Mutational analysis of a minibinder against CheD

A tyrosine on a strand of the probable chemoreceptor glutamine deamidase CheD, from Pseudomonadota, lay at the centre of the site occupied by a 64-residue minibinder. Around it were nonpolar side chains, accessible backbone groups and several arginines. All structures and binding effects described here were predicted by computation, and none was measured in a laboratory.

Target sequence: MPRHRLPGDGTPGRGKAVRRHNPLNNGLPRRVLHPGEYYCSRGPMVLSTLLGSCVSVCLYDERAGAMGMNHFLLAERRHDRTPLLSSEAGRYGIHAMELLVNRLLALGAQRRSLRAKAFGGANVLGVHASATEPAYRIGEVNVGFVREFLARDGIPLVAEDLGGSCARQVHFTSPDYAVYLRRIRSQVDQVAAEEQRYLDRSLIERDRRGSKAPIDYW

Starting binder sequence: MEDENKAYTDEELKEILESLKKSFDSVELIEEDGVEFFVFRGKDGRKLTVMIYDNDLYLVMDDR

Predicted starting complex, target first:
Amino acid sequence: MPRHRLPGDGTPGRGKAVRRHNPLNNGLPRRVLHPGEYYCSRGPMVLSTLLGSCVSVCLYDERAGAMGMNHFLLAERRHDRTPLLSSEAGRYGIHAMELLVNRLLALGAQRRSLRAKAFGGANVLGVHASATEPAYRIGEVNVGFVREFLARDGIPLVAEDLGGSCARQVHFTSPDYAVYLRRIRSQVDQVAAEEQRYLDRSLIERDRRGSKAPIDYW
Amino acid sequence: MEDENKAYTDEELKEILESLKKSFDSVELIEEDGVEFFVFRGKDGRKLTVMIYDNDLYLVMDDR
């Protein structure tokens, strides 16, 4: 049993011979998600991603032993007054979330048991964005979308680090469903540039087919 | 792509931890095998867990 669990876990004695492992260097399979990807698993593993303005939603069903993570970025048309979940950006975001949710359901999760943790949405593209697609902007659409979608679908958001100006590296671990988050101190411009390239491609590929991420059954 | 985040110096870590101690009401340290966990708790019910490994600092985002 992990000894780093805190007062109230009932673990006796610190003199036990069992060595505690670093939860990020523990021999489990690891998978890095890039912009536009998602992945779901029932087996113990670590899912990792790097976020500037992109958001990542980490979903899990503890009873089913299933987790999944995505990585996406929305842009909204300038001066669009459509309610967010009905907007063009919202439809793209709903598609990204439905891919994640539906894959978890296929792994045995139940909607009513899902819990969420969400990260990212920093204002890095707003600082470094060029007028590549002048009809579109990022603004707060990603953070707003995540909050509205989870609320509408009744999925509790139980931990978060959203918005701000800080890029983030995120590790989502199983079977404890913890998230380990590092705030990035340097090279925010490189993160923003990669996300800008993804955004430009995403706006060109608006009628793209479904997810390419496989299901991992451990 | 290489991990671009640099580890903190010992001085930087000390400053961050002292700032967090000022923002919360209690802290508990659990240390094992070079991994340190600091659990900060506020009287307002806030909880923040920080893991330090090899001078890298992670926020541990637990369910409350």

In the starting model, the binder's fourth strand paired with the target strand bearing that tyrosine, Y180, through backbone hydrogen bonds from binder L59 and M61 to target L181 and V179, respectively. The binder's N-terminal loop ran along target I184 to Q187, and its middle strands met the target loop around N22. Each round mutated the working design, meaning the best design so far, and was judged against it.

Round 1 combined I30V and Y58I. Binder I30, on the first strand, grazed target R5 and L6, whereas Y58, on the fourth, lay against target L24, H171, Y180, L181 and R182. The pair was predicted to be severely damaging, and no reliable complex emerged. Isoleucine probably could not cover the surface spanned by the aromatic ring, although I30V may have contributed.

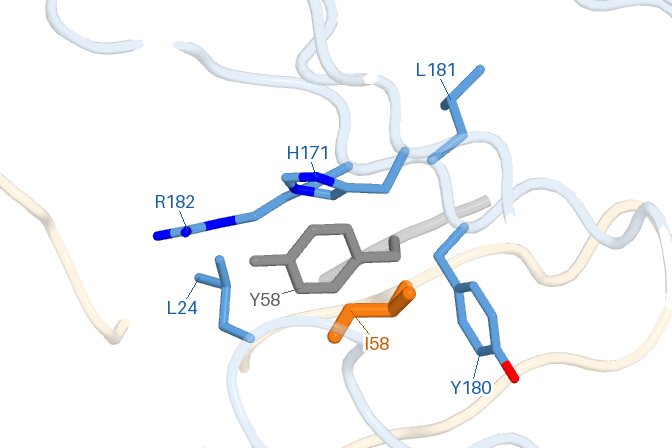
Y58I is shown with target L24, H171, Y180, L181 and R182, with the old side chain in gray, the new one in orange and target residues in blue. Here and below, any dashes link polar atoms that lie close in one sampled model; the description keeps to bonds found in a majority of the models.

Round 2 introduced E28Y and M51K. Binder E28, on the first strand, had no stable target contact, while M51, on the third, rested on target P23 and Y180. Severe damage was predicted, and the binder could not be placed with confidence. A charged lysine may have been ill suited to that nonpolar patch, but its effect was not separated from that of E28Y.

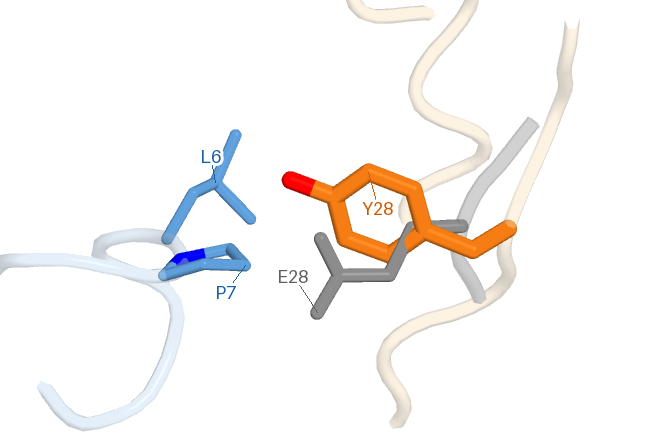
E28Y is shown near target L6 and P7, with the variant superimposed on the earlier design's pose.

Round 3 made E4S in the N-terminal loop and M61V on the fourth strand. Binder E4 touched target Q187 and hydrogen-bonded through its backbone to S186; M61 packed against target F119 and V179 and made backbone hydrogen bonds to K117 and V179. The mutations were predicted to be damaging. In a shifted pose, S4 bonded to target Q187, and V61 kept its F119 and V179 contacts and reached A159 but lost the K117 bond. That loss offered one possible explanation, though either mutation could have been responsible.

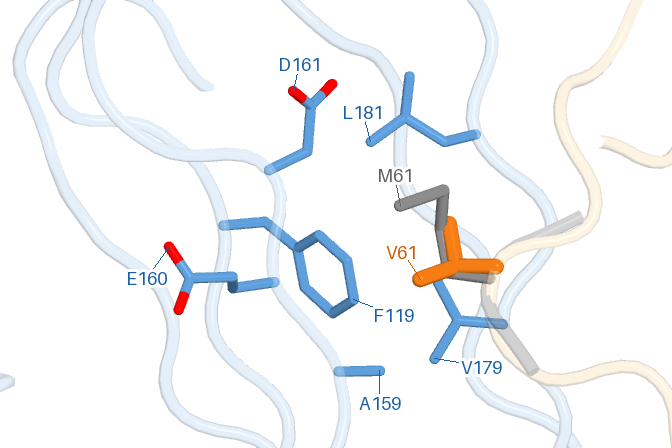
M61V is shown among target F119, A159, E160, D161, V179 and L181.

Round 4 tested V60S alone, at a fourth-strand position that leaned on target Y180. This was predicted to be highly damaging and left no dependable pose. A small polar serine presumably could not replace the nonpolar surface that valine presented to the ring, and it may also have favored the strand conformation less.

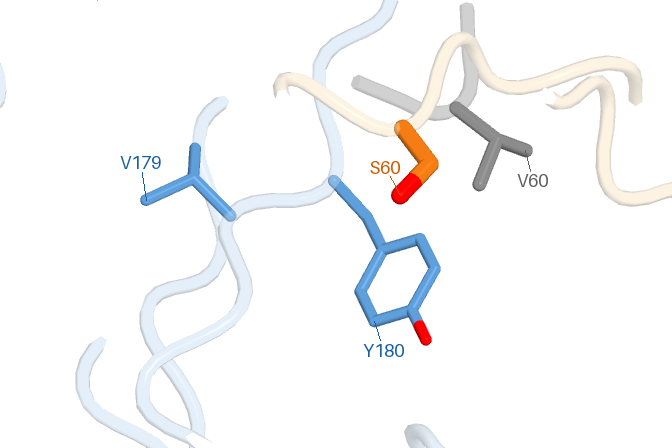
V60S is shown beside target V179 and Y180.

Round 5 paired D3L with E32P. Binder D3, in the N-terminal loop, had no persistent partner, and E32, on the first strand, only brushed target R20. The combination was predicted to be tolerated, with no net change. As the binder moved, L3 packed against target R182 and formed a backbone hydrogen bond with R183, while P32 made no lasting contact. Polar contacts appeared elsewhere and binder V35 left target N22, so gains and losses may have cancelled. The variant was not kept.

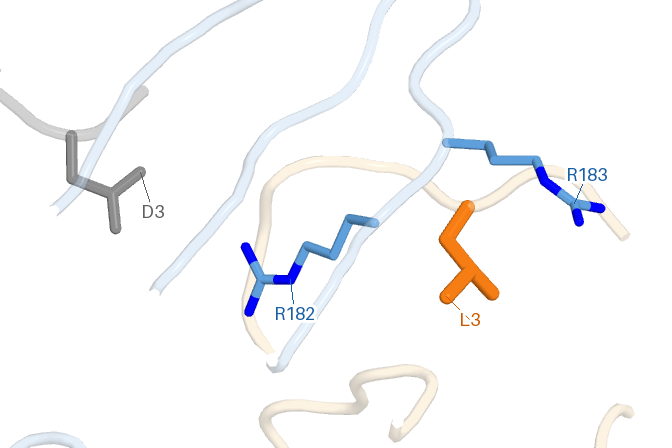
D3L is shown with target R182 and R183, with the old binder superimposed on the new pose.

Round 6 made D63S in the C-terminal loop, where the aspartate formed a salt bridge with target R115 and touched V158. The mutation was predicted to be advantageous and entered the working design. The binder resettled so that the S63 backbone bonded to target K117, binder M61 reached target A159, and binder R64 formed a salt bridge with target E62. Giving up the original ion pair apparently let the tail find a better arrangement.

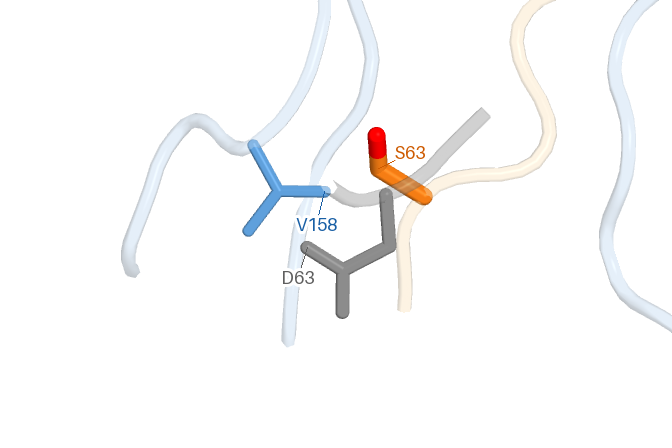
D63S is shown near target V158, with the old binder overlaid on the new pose.

Round 7 introduced K6L and K14H. Binder K6, in the N-terminal loop, skimmed target R185 and S186, and K14, in the helix, made no regular contact. Together they were predicted to be tolerated but neutral, and were not retained. The pose changed, with L6 against target R182 and the binder A7 backbone bonded to R185, while H14 remained unengaged. These additions seemingly offered little net benefit.

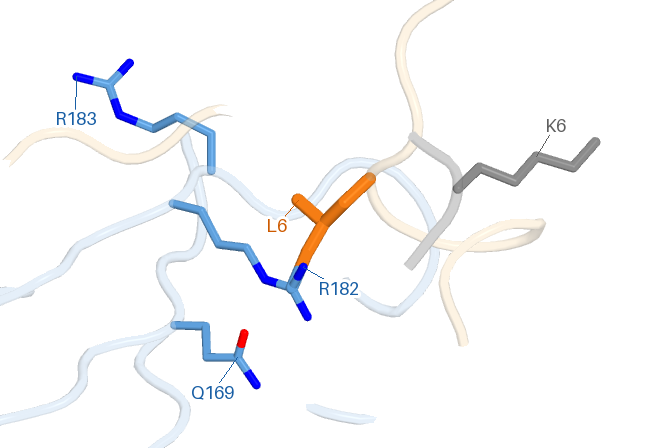
K6L is shown with target Q169, R182 and R183, with the old binder overlaid on the new pose.

Round 8 combined F38A and R64K. Binder F38, on the second strand, had no stable target contact; the terminal R64 paired with target E62 and hydrogen-bonded to R115 and the D176 backbone. This variant was predicted to be damaging. The binder shifted, and K64 held none of those contacts despite its positive charge. Lysine may have lacked the reach and hydrogen-bonding geometry of arginine, or removing F38 may have disturbed the binder's fold.

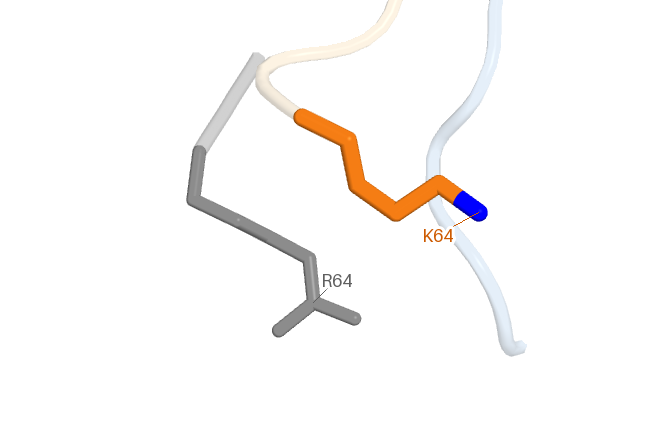
R64K is shown with the old binder placed on the new pose and no target residue near enough to draw.

Round 9 tested M61S alone. The methionine then lay against target F119, A159 and V179, with its backbone bonded to K117 and V179. The prediction was strongly damaging, with no credible bound arrangement. At this stage the interface appeared to depend on nonpolar packing at that position.

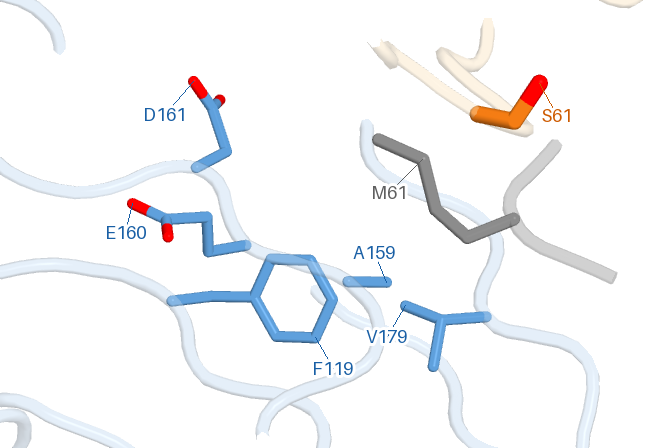
M61S is shown among target F119, A159, E160, D161 and V179.

Round 10 made K6D and Y53H. Binder K6 still only skimmed target R185 and S186, while Y53, on the third strand, lay along target R20, H21 and N22 and bonded to the R20 backbone. The pair was predicted to be advantageous, and both were carried forward. In the adjusted pose, D6 formed a salt bridge with target R182, packed against I184 and R185, and hydrogen-bonded to R185 and S186. H53 merely grazed target N22. An acidic hydrogen-bond acceptor plausibly suited this arginine-rich segment better than lysine, although K6D was not tested alone.

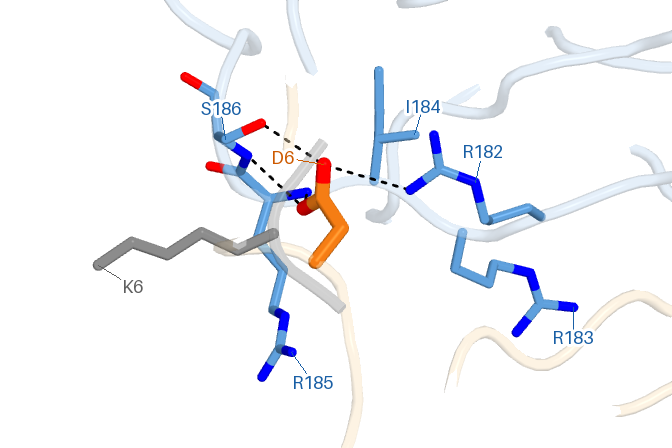
K6D is shown alongside target R182, R183, I184, R185 and S186.

Round 11 introduced L57E and R64M. Binder L57, on the fourth strand, lightly touched target L181 and R182, and R64 engaged target E62 and D176. The mutations were predicted to be severely damaging. E57 remained marginal and M64 found no stable partner; the displaced binder also lost the D6 salt bridge to target R182 and the S63 bond to target K117. Release of the tail was a likely factor, and a charge at position 57 may have unsettled the strand.

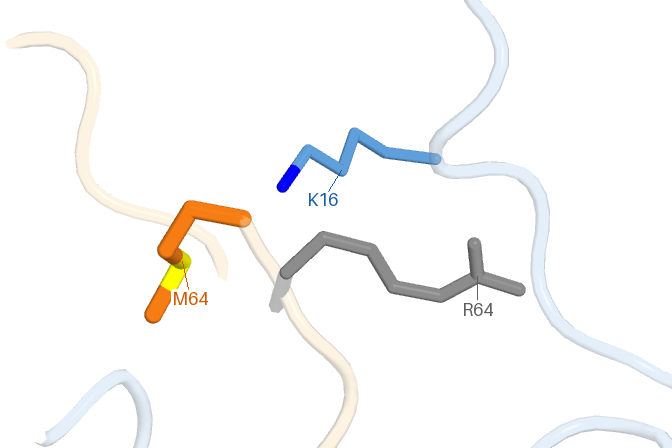
R64M is shown near target K16, with the old binder superimposed on the new pose.

Round 12 paired D6W with E32S. Binder D6 held its polar network with target R182, R185 and S186, and E32 rested on target H21. A damaging effect was predicted. After a shift, W6 lay against target R182, I184 and R185 without the salt bridge or hydrogen bonds, and S32 only brushed R19 and R20. Bulk seemed a poor substitute for the polar network, though E32S could have shared the cost.

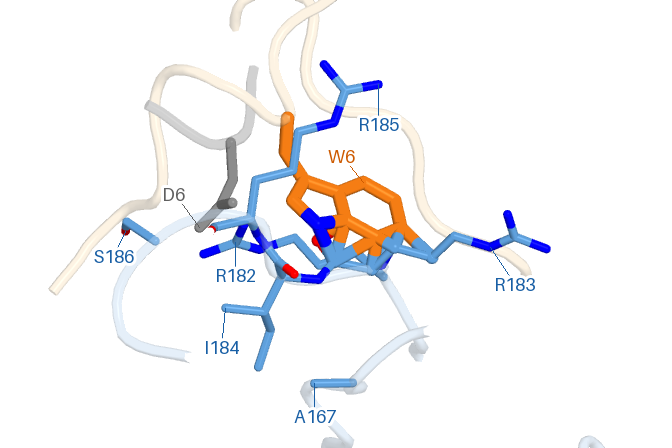
D6W is shown with target A167 and the segment from R182 to S186.

Round 13 made L17I in the helix and D62E in the C-terminal loop. Binder L17 had no lasting target contact, and D62 grazed target K117 and A178. These changes were predicted to be damaging. Contacts at the mutated positions were unchanged and did not explain the result. The binder moved, however, bringing its M1 onto target V32, T49 and L50 while its Y58, S63 and R64 lost hydrogen bonds, which suggested an indirect effect.

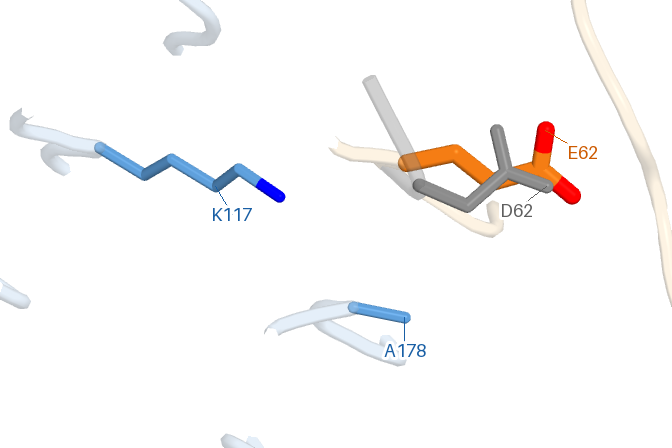
D62E is shown beside target K117 and A178.

Round 14 combined M51F and R64A. Binder M51 sat on target P23 and Y180, and R64 on target E62 and D176. The variant was predicted to be damaging. F51 kept the methionine's partners and added target N22, but A64 was disengaged, and in the altered pose binder M61 lost target A159 and S63 lost target K117. This again suggested a role for the terminal arginine, without excluding a penalty from M51F.

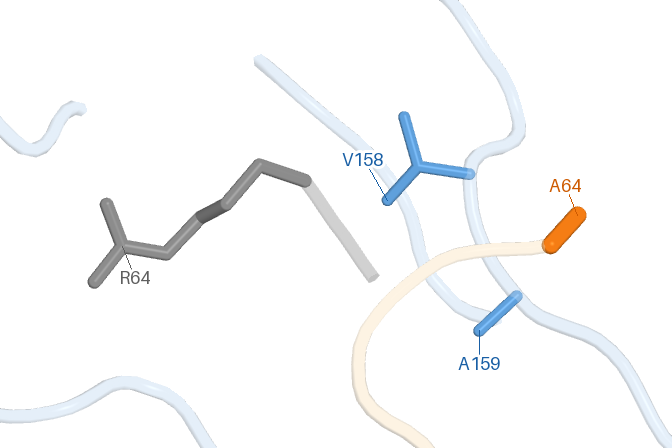
R64A is shown near target V158 and A159, with the old binder overlaid on the new pose.

Round 15 introduced D3V and L59T. Binder D3 lightly touched target S186 and Q187, and L59 paired through its backbone with target L181. Predicted to be advantageous, the two mutations joined the working design. V3 packed against target L50, R182 and I184 and made a backbone hydrogen bond to R182, while T59 preserved the strand pairing. The new pose cost D6 its salt bridge, but binder M1 met target L50, and target R5 gained packing from binder L29 and a salt bridge from E31. Nonpolar anchoring of the N-terminus may have helped, as may threonine's preference for strands. Since leucine at position 3 had brought no gain in another background, hydrophobicity alone was an incomplete explanation.

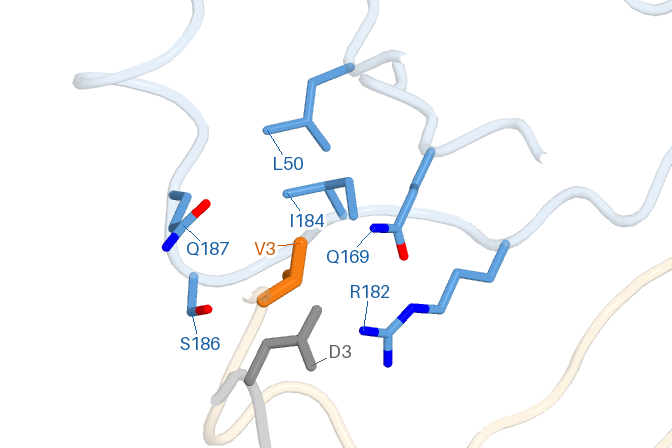
D3V is shown among target L50, Q169, R182, I184, S186 and Q187.

Round 16 applied M61S to this working design, in which the methionine contacted target F119, A159 and L181. The mutation was predicted to be tolerated, with no appreciable change, and was not adopted. S61 lost the side-chain packing but kept the backbone bonds to target K117 and V179, and binder L29 left target R5. The contrast with round 9 suggested that contacts acquired in the meantime had made the interface less reliant on this methionine.

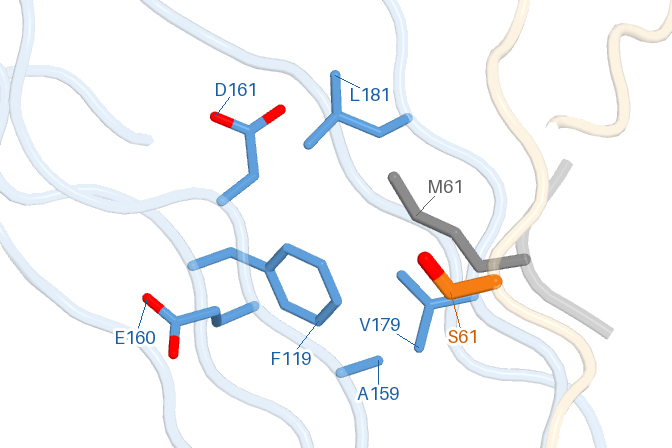
M61S is shown with target F119, A159, E160, D161, V179 and L181.

Round 17 tested V35N on the second strand, where valine rested against target N22. The change was predicted to be tolerated without benefit, so valine stayed. N35 only grazed target P23, but in the shifted pose binder D6 regained its salt bridge to target R182, D56 packed against that arginine, and H53 reached target P23. These contacts may have offset the loss.

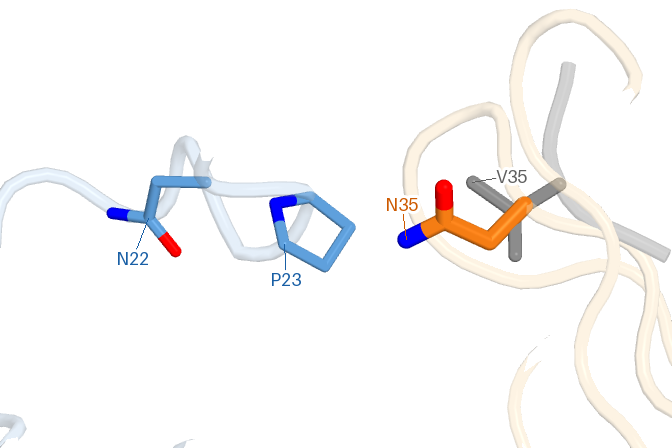
V35N is shown beside target N22 and P23.

Round 18 made E2G in the N-terminal loop, where the glutamate had only glancing contact with target Q187. It was predicted to be tolerated, leaving the design about level, and was not kept. The pose shifted, but G2 was equally peripheral, consistent with a side chain that had contributed little.

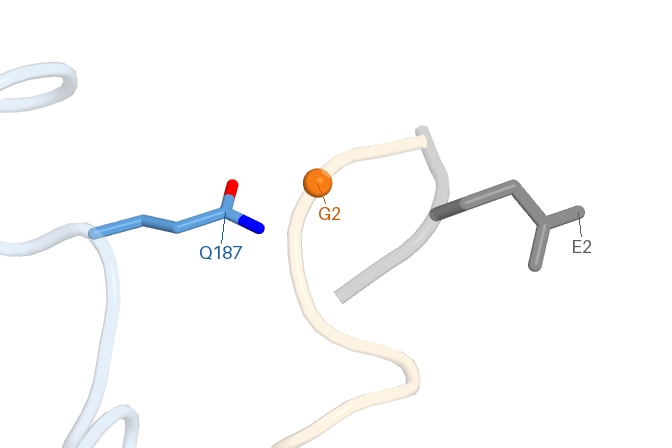
E2G is shown near target Q187.

The best design overall was that of round 15, carrying D3V, K6D, Y53H, L59T and D63S. It was predicted to be far better than the starting binder, and its interface was modelled with confidence.

Final binder sequence: MEVENDAYTDEELKEILESLKKSFDSVELIEEDGVEFFVFRGKDGRKLTVMIHDNDLYTVMDSR

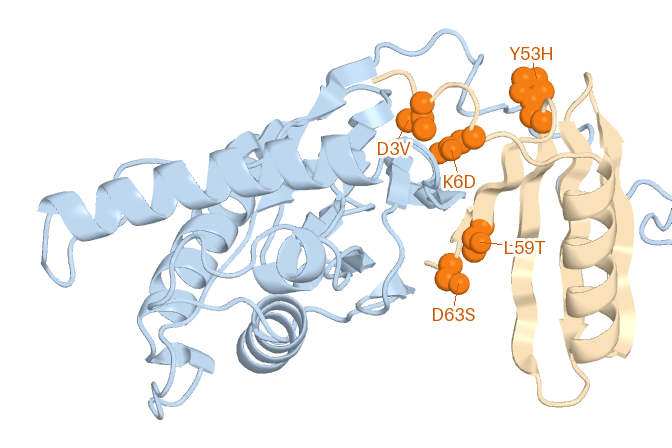
The whole final complex is shown with the target in pale blue, the binder in pale orange and side chains that differ from the start as orange spheres.

Taken together, the predictions favored a binder strand paired with target V179 and L181 through the backbones of positions 61 and 59, with an aromatic Y58, a nonpolar V60 and a flexible, uncharged M51 gathered around target Y180. Methionine at binder position 61 suited the surface around target F119, although serine became acceptable in the improved design. On one flank, the favored designs had a compact nonpolar residue at position 3 against target L50 and I184, and aspartate at position 6 bonding to target R185 and S186. On the other, they had serine rather than aspartate at position 63, and arginine at position 64 facing target E62. The predictions argued against serine at binder position 60 and, less certainly because the mutations came in pairs, against removing the ring at 58, placing a charge at 51, exchanging D6 for a bulky aromatic residue or replacing R64.